# Designing a nanobody against a bacterial acyl carrier protein

The target was a bacterial acyl carrier protein, a small helical protein of the family that carries growing acyl chains between enzymes. The site was a stretch of helix and the adjoining loop, where hydrophobic side chains and exposed backbone lay beside glutamates.

Target sequence: MDDTELRSIVIATLKEIAPEIEEAGLRPERPLRQQVDLDSMDWLNFLVGLAGRLAVEIPEADYRKLATVNDLVAYLRDARRRAG

Starting nanobody (VHH) sequence: EVQLLESGGGEVQPGGSLRLSCAASGFTSRIELSSWYRQAPGKQREWVSTIWSSGSIYYAESVKGRFTISRDNAKNTLYLQMSSLRAEDTAVYYCAKLVRAYGSGSGLFSLIFYWGQGTLVTVKP

In silico complex, binder last:
């Protein structure tokens, strides 16, 4: 799975929680929670959605690495490679 | 100990049907979702379908309208009813469950997957 596909899945999962979001309106290098109004439960549900869609594990120690769309794509690429 | 045991795979003609089962035991943590994945020879494992703890159901585009995921909580069993099978559905099918794993006492949790051994589905050309 390439980065374009991963980015699509990140955006699709985000839209399940915040349906008004458009990808063109997001800055992938900036903290996502500064761009989208997600409370702590929404953020955790977003991560659960990503883990489930991509069949990846996300240790709690890694949550701090997941601030931007670019961070998410890079993390998920590496996590999928490790999962095989 | 946590176990997921798939069954119901086999050979079928194009257009045929199969029902896969996944019996679960030993889970003590909150299960967020249960899913089916498949892996065709020489390809990466791909997502097929998910049923969330809430009951919400999702399918990969390639299987929508042909596959139905369901569960029987009394039997701790997840199902995949497959119909209108095609040669490209040939794969080893895996049951998976995503759980919240609490371990640090912090109230945070890790997201951990458990996997079954797989069951082979072969759709003859």
């Amino acid at each position: 799975m390439d980065d374009t596909e991963l980015r699509s899945i990140v955006i699709a999962t985000l839209k399940e929680i915040a349906p008004e979001i458009e990808e063109a309106g997001l800055r992938p290098e900036r903290p996502l929670r500064q761009q989208v109004d997600l409370d702590s439960m929404d953020w955790l549900n977003f991560l659960v959605g990503l883990a489930g869609r991509l069949a990846v594990e996300i240790p709690e120690a890694d949550y701090r690495k997941l601030a931007t769309v670019n961070d998410l794509v890079a993390y998920l690429r590496d996590a999928r490679r490790r999962a095989g | 100990e946590v176990q997921l045991l798939e069954s119901g795979g086999g050979e079928v003609q194009p257009g045929g049907s199969l029902r896969l089962s996944c019996a679960a035991s030993g889970f003590t943590s909150r299960i967020e979702l249960s899913s089916w994945y498949r892996q065709a020879p020489g390809k990466q494992r791909e997502w097929v379908s998910t049923i969330w703890s809430s009951g919400s159901i999702y399918y990969a585009e390639s299987v929508k309208g042909r596959f139905t995921i369901s569960r029987d909580n009394a039997k701790n069993t997840l199902y995949l009813q497959m119909s209108s099978l095609r040669a490209e559905d040939t794969a080893v099918y895996y049951c998976a469950k995503l759980v919240r794993a609490y371990g640090s006492g912090s109230g945070l949790f890790s997201l951990i997957f458990y996997w079954g051994q797989g069951t082979l589905v072969t759709v003859k050309p």

Residues are numbered sequentially along each chain, not by an antibody scheme. All structures and outcomes here came from computed predictions, not from measurements.

In the starting model, the binder's CDR3 ran along target residues Ala55 to Glu60 and reached onto the helix around Val48. CDR1 and CDR2 also met that helix, while framework residues Tyr37 and Trp115 rested against target Ala55. Each step was made on the best design so far, and its changes were carried forward only where stated.

## Step 1: W52F and F113N

The W52F/F113N variant's predicted affinity for the target decreased sharply. Binder Trp52, in CDR2, had covered target Val48 and Gly49. Binder Phe113, in CDR3, had lain against target Ala51, Ala55, Val56 and Glu57, with a hydrogen bond from its backbone to Glu57. The variant could not be placed reliably on the target. A small polar asparagine probably suited that largely nonpolar patch poorly, but this step did not separate the two changes.

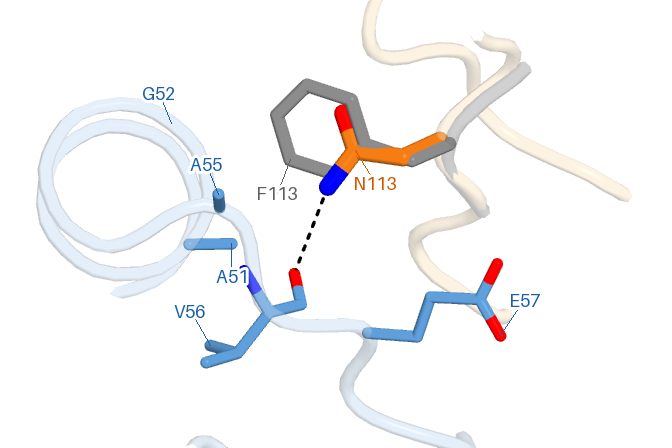
F113N beside target Ala51, Gly52, Ala55, Val56 and Glu57, with the old side chain gray, the new one orange and the target's residues blue. In every panel, a dashed line is a polar contact in that particular model; some don't hold up in repeat predictions, and the text doesn't count them.

## Step 2: I112Y

The I112Y variant seemed, in the model, to bind about as strongly as the best design so far, and was not kept. Tyrosine touched target Glu57, as isoleucine had at this CDR3 position. Nearby, binder Leu108 gained contact with target Tyr63, and binder Phe109 lost its backbone hydrogen bond to target Glu60. The position apparently had room for a ring but gained nothing from it.

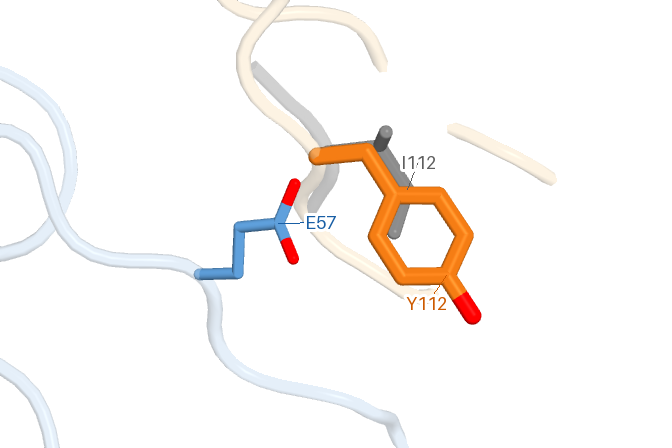
I112Y beside target Glu57.

## Step 3: L108R and S110R

L108R with S110R: a much worse predicted binder. In CDR3, Leu108 had rested on target Glu60, while Ser110 had touched target Pro59 and hydrogen-bonded to the Glu60 backbone. Arginines might seem natural partners for a glutamate, yet no dependable binding mode emerged. Their bulk may have outweighed any charge attraction, though neither change was tested alone.

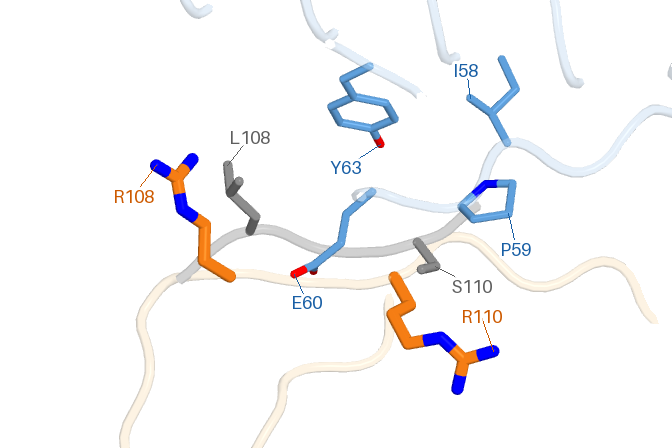
S110R and L108R near target Ile58, Pro59, Glu60 and Tyr63, with the variant laid onto the earlier design's pose.

## Step 4: L111F

In silico, the L111F variant's affinity declined steeply relative to the best design so far. Binder Leu111, in CDR3, had nestled among target Leu47, Val48 and Ile58, and its backbone had hydrogen-bonded to that of Ile58. With phenylalanine, the binder's placement became uncertain. Both residues are hydrophobic, so the likely problem was fitting a larger, rigid ring into a space suited to leucine.

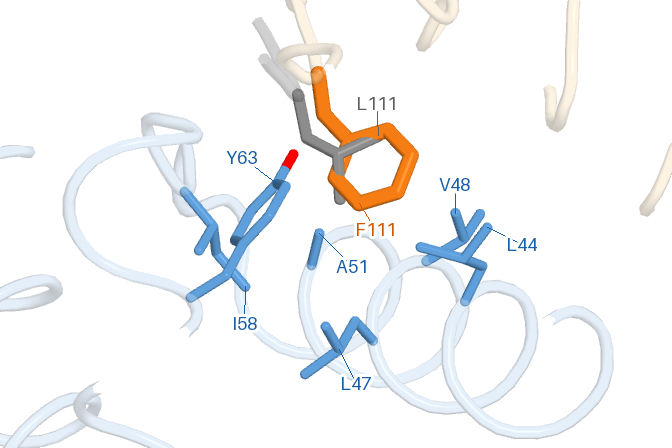
L111F among target Leu44, Leu47, Val48, Ala51, Ile58 and Tyr63.

## Step 5: L98K

Under L98K, the binder's computed affinity moved far downward. Leu98, near the start of CDR3, had contacted Val48 and Ala51 on the target helix, and the variant gave no trustworthy complex. Lysine would presumably have buried a charge against side chains that could not compensate for its loss of water.

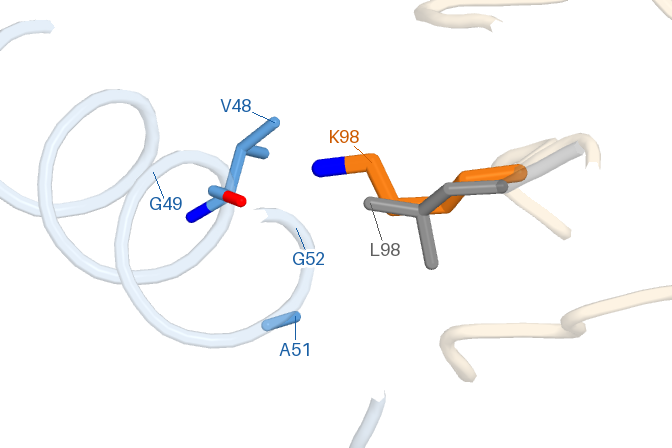
L98K near target Val48, Gly49, Ala51 and Gly52, with the variant laid onto the earlier design's pose.

## Step 6: S110I

The S110I variant's modelled affinity for the target decreased greatly, and its position on the target was left unresolved. Isoleucine is bulkier than serine and has no hydroxyl. It may have crowded the place where binder Ser110 had approached target Pro59 and bonded to the Glu60 backbone.

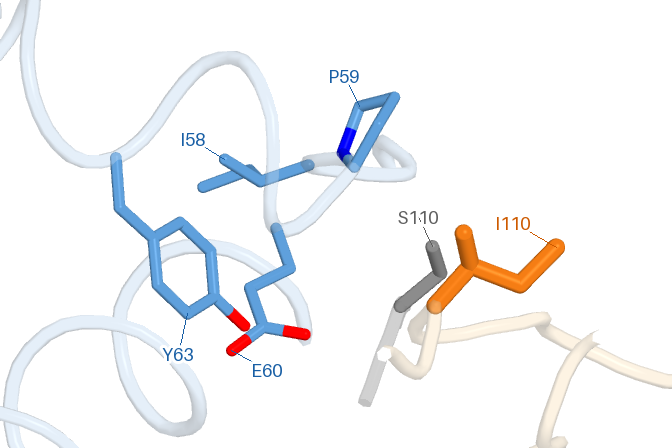
S110I beside target Ile58, Pro59, Glu60 and Tyr63.

## Step 7: F113K

The F113K variant was predicted to bind far less strongly than the best design so far. No convincing arrangement of the two proteins remained. Lysine is flexible and charged, and probably could not replace the flat nonpolar face that binder Phe113 had presented to target Ala51, Ala55 and Val56.

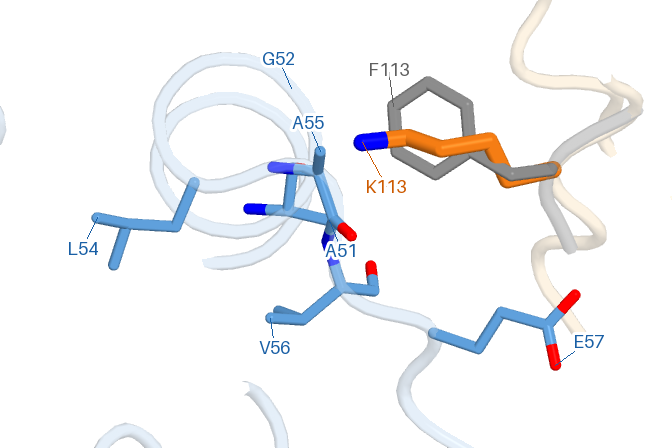
F113K near target Ala51, Gly52 and Leu54 to Glu57, with the variant laid onto the earlier design's pose.

## Step 8: S110V

S110V: a worse binder, by prediction. Valine still touched target Pro59 but lost the hydrogen bond to the Glu60 backbone. Binder Phe109 traded its backbone bond to target Tyr63 for packing against Glu60 and Tyr63 and a bond to the Glu60 backbone. Binder Leu98 lost contact with target Ala51, and binder Leu111 stopped packing against target Ile58. Even a small branched side chain therefore seemed to disturb the seating of CDR3.

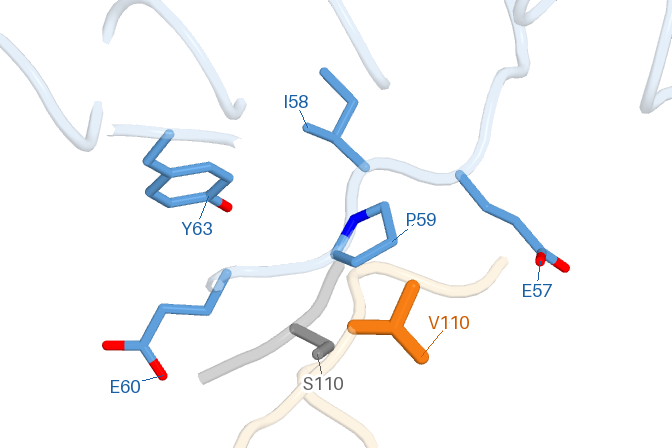
S110V beside target Glu57 to Glu60 and Tyr63.

## Step 9: W52F

In silico, the W52F variant's affinity declined relative to the best design so far. Phenylalanine touched target Val48 and Gly49 just as tryptophan had, so the contacts did not explain the decline. It was milder than in step 1, suggesting that F113N had added to the damage there.

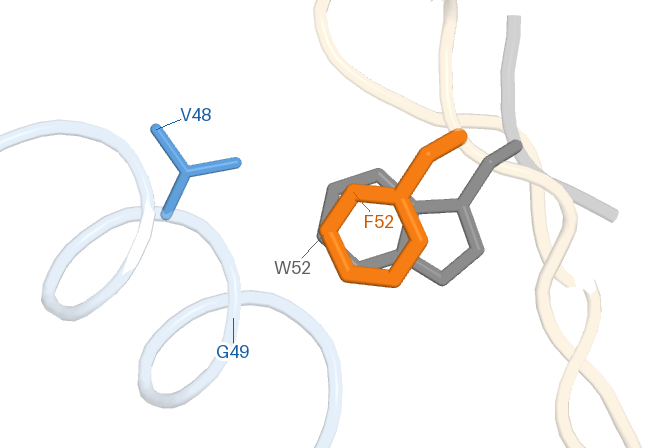
W52F beside target Val48 and Gly49.

## Step 10: W52G and L108Y

Under W52G and L108Y, the binder's predicted affinity moved upward, and both changes were carried forward. Binder Gly52 made no lasting contact where tryptophan had covered the helix, while binder Tyr108 kept the contact with target Glu60 and also reached Tyr63. Binder Leu33 lost contact with target Gly52, and binder Phe109 lost its backbone bond to target Glu60. The added aromatic packing may have helped, as may the removal of a bulky tryptophan, but neither could be credited alone.

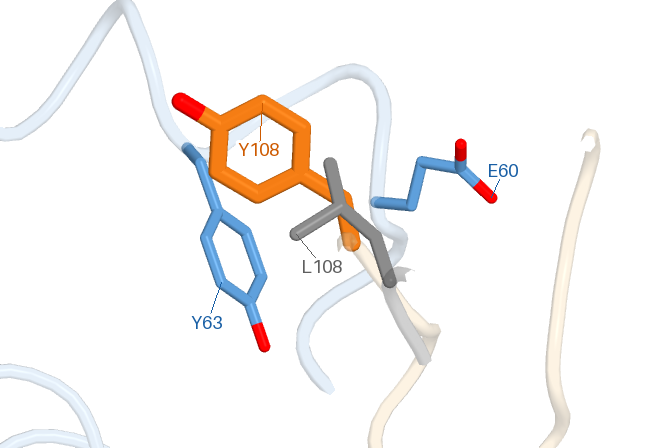
L108Y beside target Glu60 and Tyr63.

## Step 11: F109G and S110P

The F109G/S110P variant's computed affinity for the target decreased sharply, and no reliable complex was found. Binder Phe109 had lain against target Leu44, with its backbone bonded to target Tyr63. Glycine removed that ring, while proline removed the neighbouring serine's hydroxyl and backbone NH. Either change could have reshaped this part of CDR3.

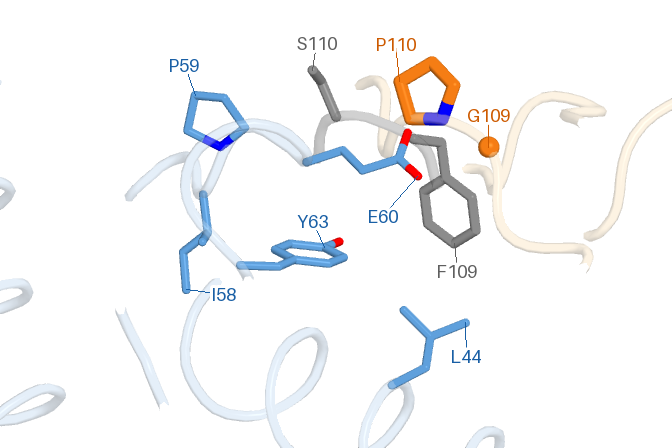
F109G and S110P near target Leu44, Ile58, Pro59, Glu60 and Tyr63.

## Step 12: S110T

The S110T variant seemed, in the model, to bind much less strongly than the best design so far. Threonine preserved both the contact with target Pro59 and the hydrogen bond to the Glu60 backbone, and binder Tyr58 gained contact with target Glu16. These contacts did not account for the loss. The extra methyl group may have strained a close fit, and keeping the hydrogen bond was evidently not enough.

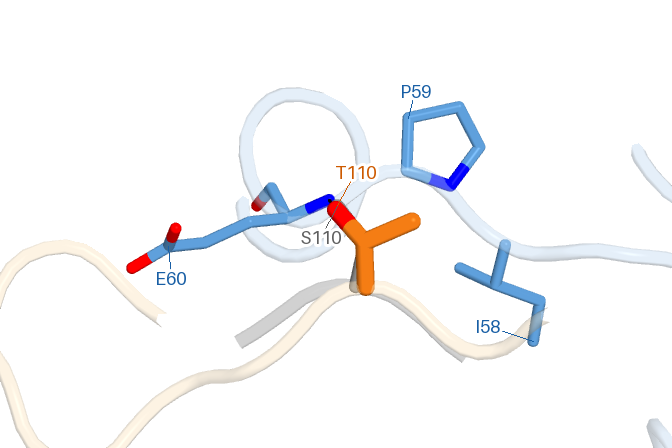
S110T beside target Ile58, Pro59 and Glu60.

## Step 13: I112P

I112P: a far worse predicted binder. Binder Ile112 had touched target Glu57, and the variant had no well-defined placement. Since tyrosine had been tolerated here, the likelier cause was proline's constraint on the backbone. The flanking binder residues, Leu111 and Phe113, had both used their backbones to hydrogen-bond to the target.

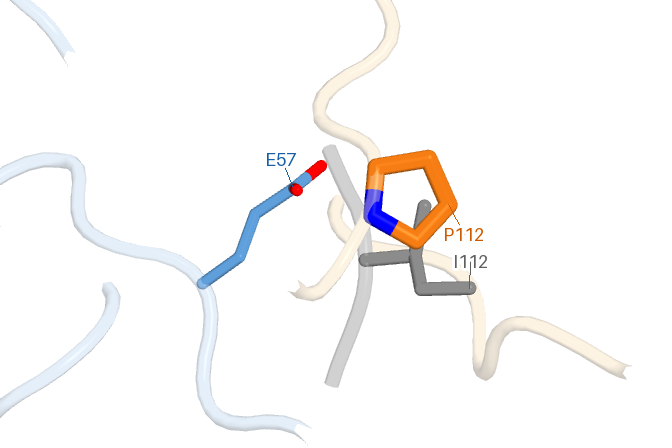
I112P near target Glu57, with the variant laid onto the earlier design's pose.

## Step 14: E32R

In silico, the E32R variant's affinity fell far below that of the best design so far. Binder Glu32, in CDR1, had leaned on target Val48 without forming a salt bridge. With arginine, the binding mode became uncertain. The longer side chain or the reversed charge may have been responsible, even though the target was acidic overall.

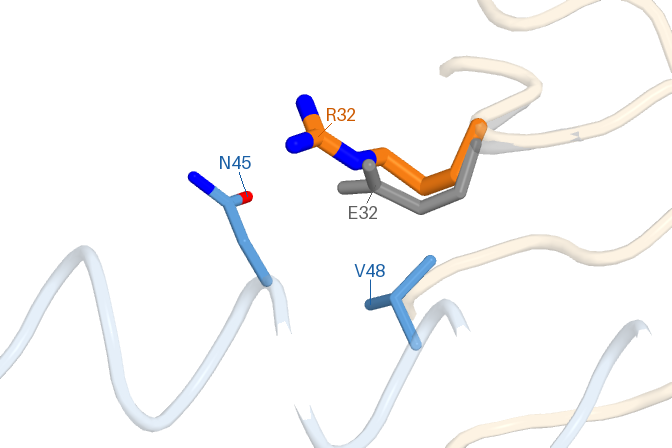
E32R near target Asn45 and Val48, with the variant laid onto the earlier design's pose.

## Step 15: S104Y and F113R

Under S104Y and F113R, the binder's modelled affinity moved steeply downward, and it sat differently on the target. Binder Ser104, in CDR3, had only grazed target Glu60, and tyrosine found no consistent partner. Binder Arg113 hydrogen-bonded to target Asn45 instead of covering the patch around Ala55. Losing the phenylalanine was the likelier cause, given step 7, although S104Y may have contributed.

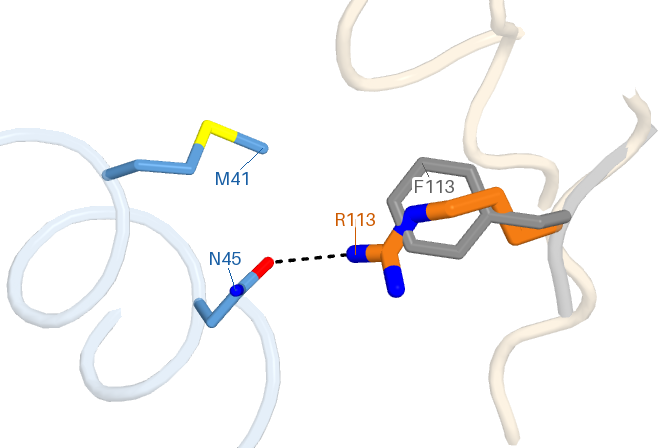
F113R near target Met41 and Asn45, with the old binder laid onto the new pose.

## Step 16: E32Q

The E32Q variant's predicted affinity for the target decreased. Glutamine kept the contact with target Val48, and binder Arg100 gained one with target Leu44, so the contacts offered no clear explanation. Together with the larger loss for arginine, the result suggested that a negative charge was useful at binder position 32.

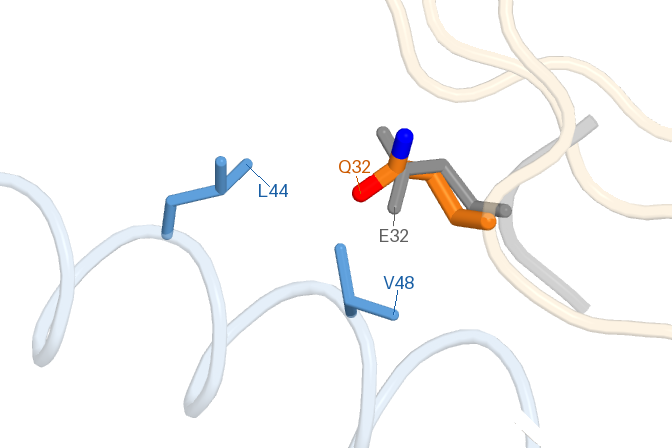
E32Q beside target Leu44 and Val48.

## Step 17: G52Q

The G52Q variant was predicted to bind far more strongly than the best design so far, and the change was carried forward. Binder Gln52 itself only brushed target Gly49. Binder Leu33 regained contact with target Gly52, and binder Tyr58 met target Glu16. Meanwhile, binder Tyr108 lost contact with target Tyr63, as did binder Leu111 with target Leu47. Glutamine may have helped CDR1 and CDR2 settle against the target, but the contacts did not explain the size of the gain.

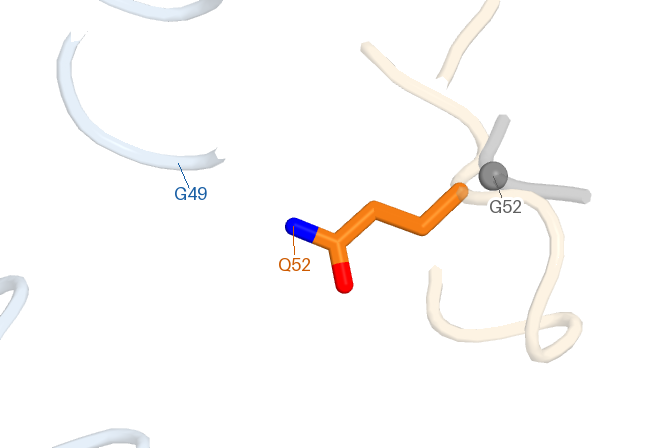
G52Q beside target Gly49.

## Step 18: S110Y

S110Y: a much worse binder in the computation. Binder Ser110 had still been touching target Pro59 and bonding to the Glu60 backbone, and the variant could not be positioned with any certainty. Tyrosine carries its hydroxyl at the end of a large ring, which probably had no room so close to the target's main chain.

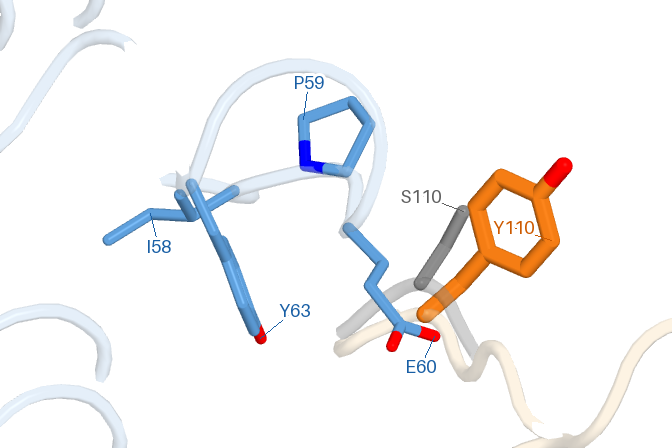
S110Y beside target Ile58, Pro59, Glu60 and Tyr63.

## The final design

The best design overall came from step 17 and differed from the start by W52Q and L108Y. It was predicted to bind far better than the starting nanobody, and its interface was modelled with confidence.

Final sequence: EVQLLESGGGEVQPGGSLRLSCAASGFTSRIELSSWYRQAPGKQREWVSTIQSSGSIYYAESVKGRFTISRDNAKNTLYLQMSSLRAEDTAVYYCAKLVRAYGSGSGYFSLIFYWGQGTLVTVKP

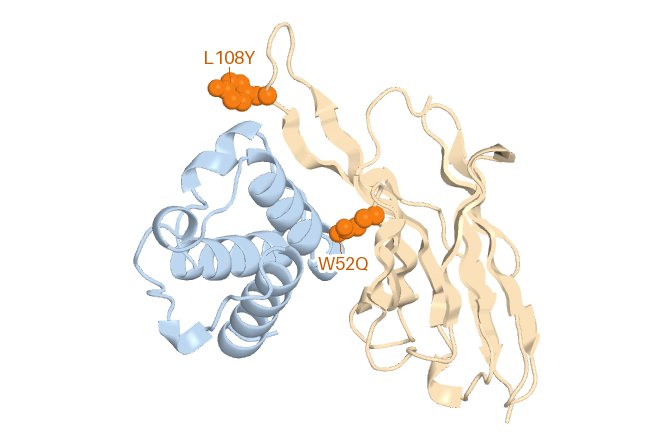
The whole final complex, with the target pale blue, the binder pale orange and the side chains that differ from the start as orange spheres.

## What this target wants from a binder

The predictions favored a CDR3 that combined hydrophobic packing with backbone hydrogen bonds to target Glu57, Ile58 and Tyr63. Binder Leu98 and Leu111 supplied aliphatic side chains against target Val48, binder Phe109 covered target Leu44, and binder Phe113 laid an aromatic ring on the patch around target Ala55. Framework Tyr37 and Trp115 shared that patch but were never varied. At binder position 110, the small serine was preferred over every replacement tried, even threonine.

The binder had more freedom around this core. The favored combination was glutamine at 52 and tyrosine at 108, although the tyrosine's own contribution was never isolated. Position 112 accepted isoleucine or tyrosine, while position 32 did best with glutamate.

The predictions argued against extra bulk at binder positions 110 and 111, proline at 112, and positive charge at 32, 98 or 113. Despite the target's acidity, every variant that introduced lysine or arginine was predicted to bind far worse, so close nonpolar fit and intact backbone hydrogen bonds appeared to be better guides than overall charge.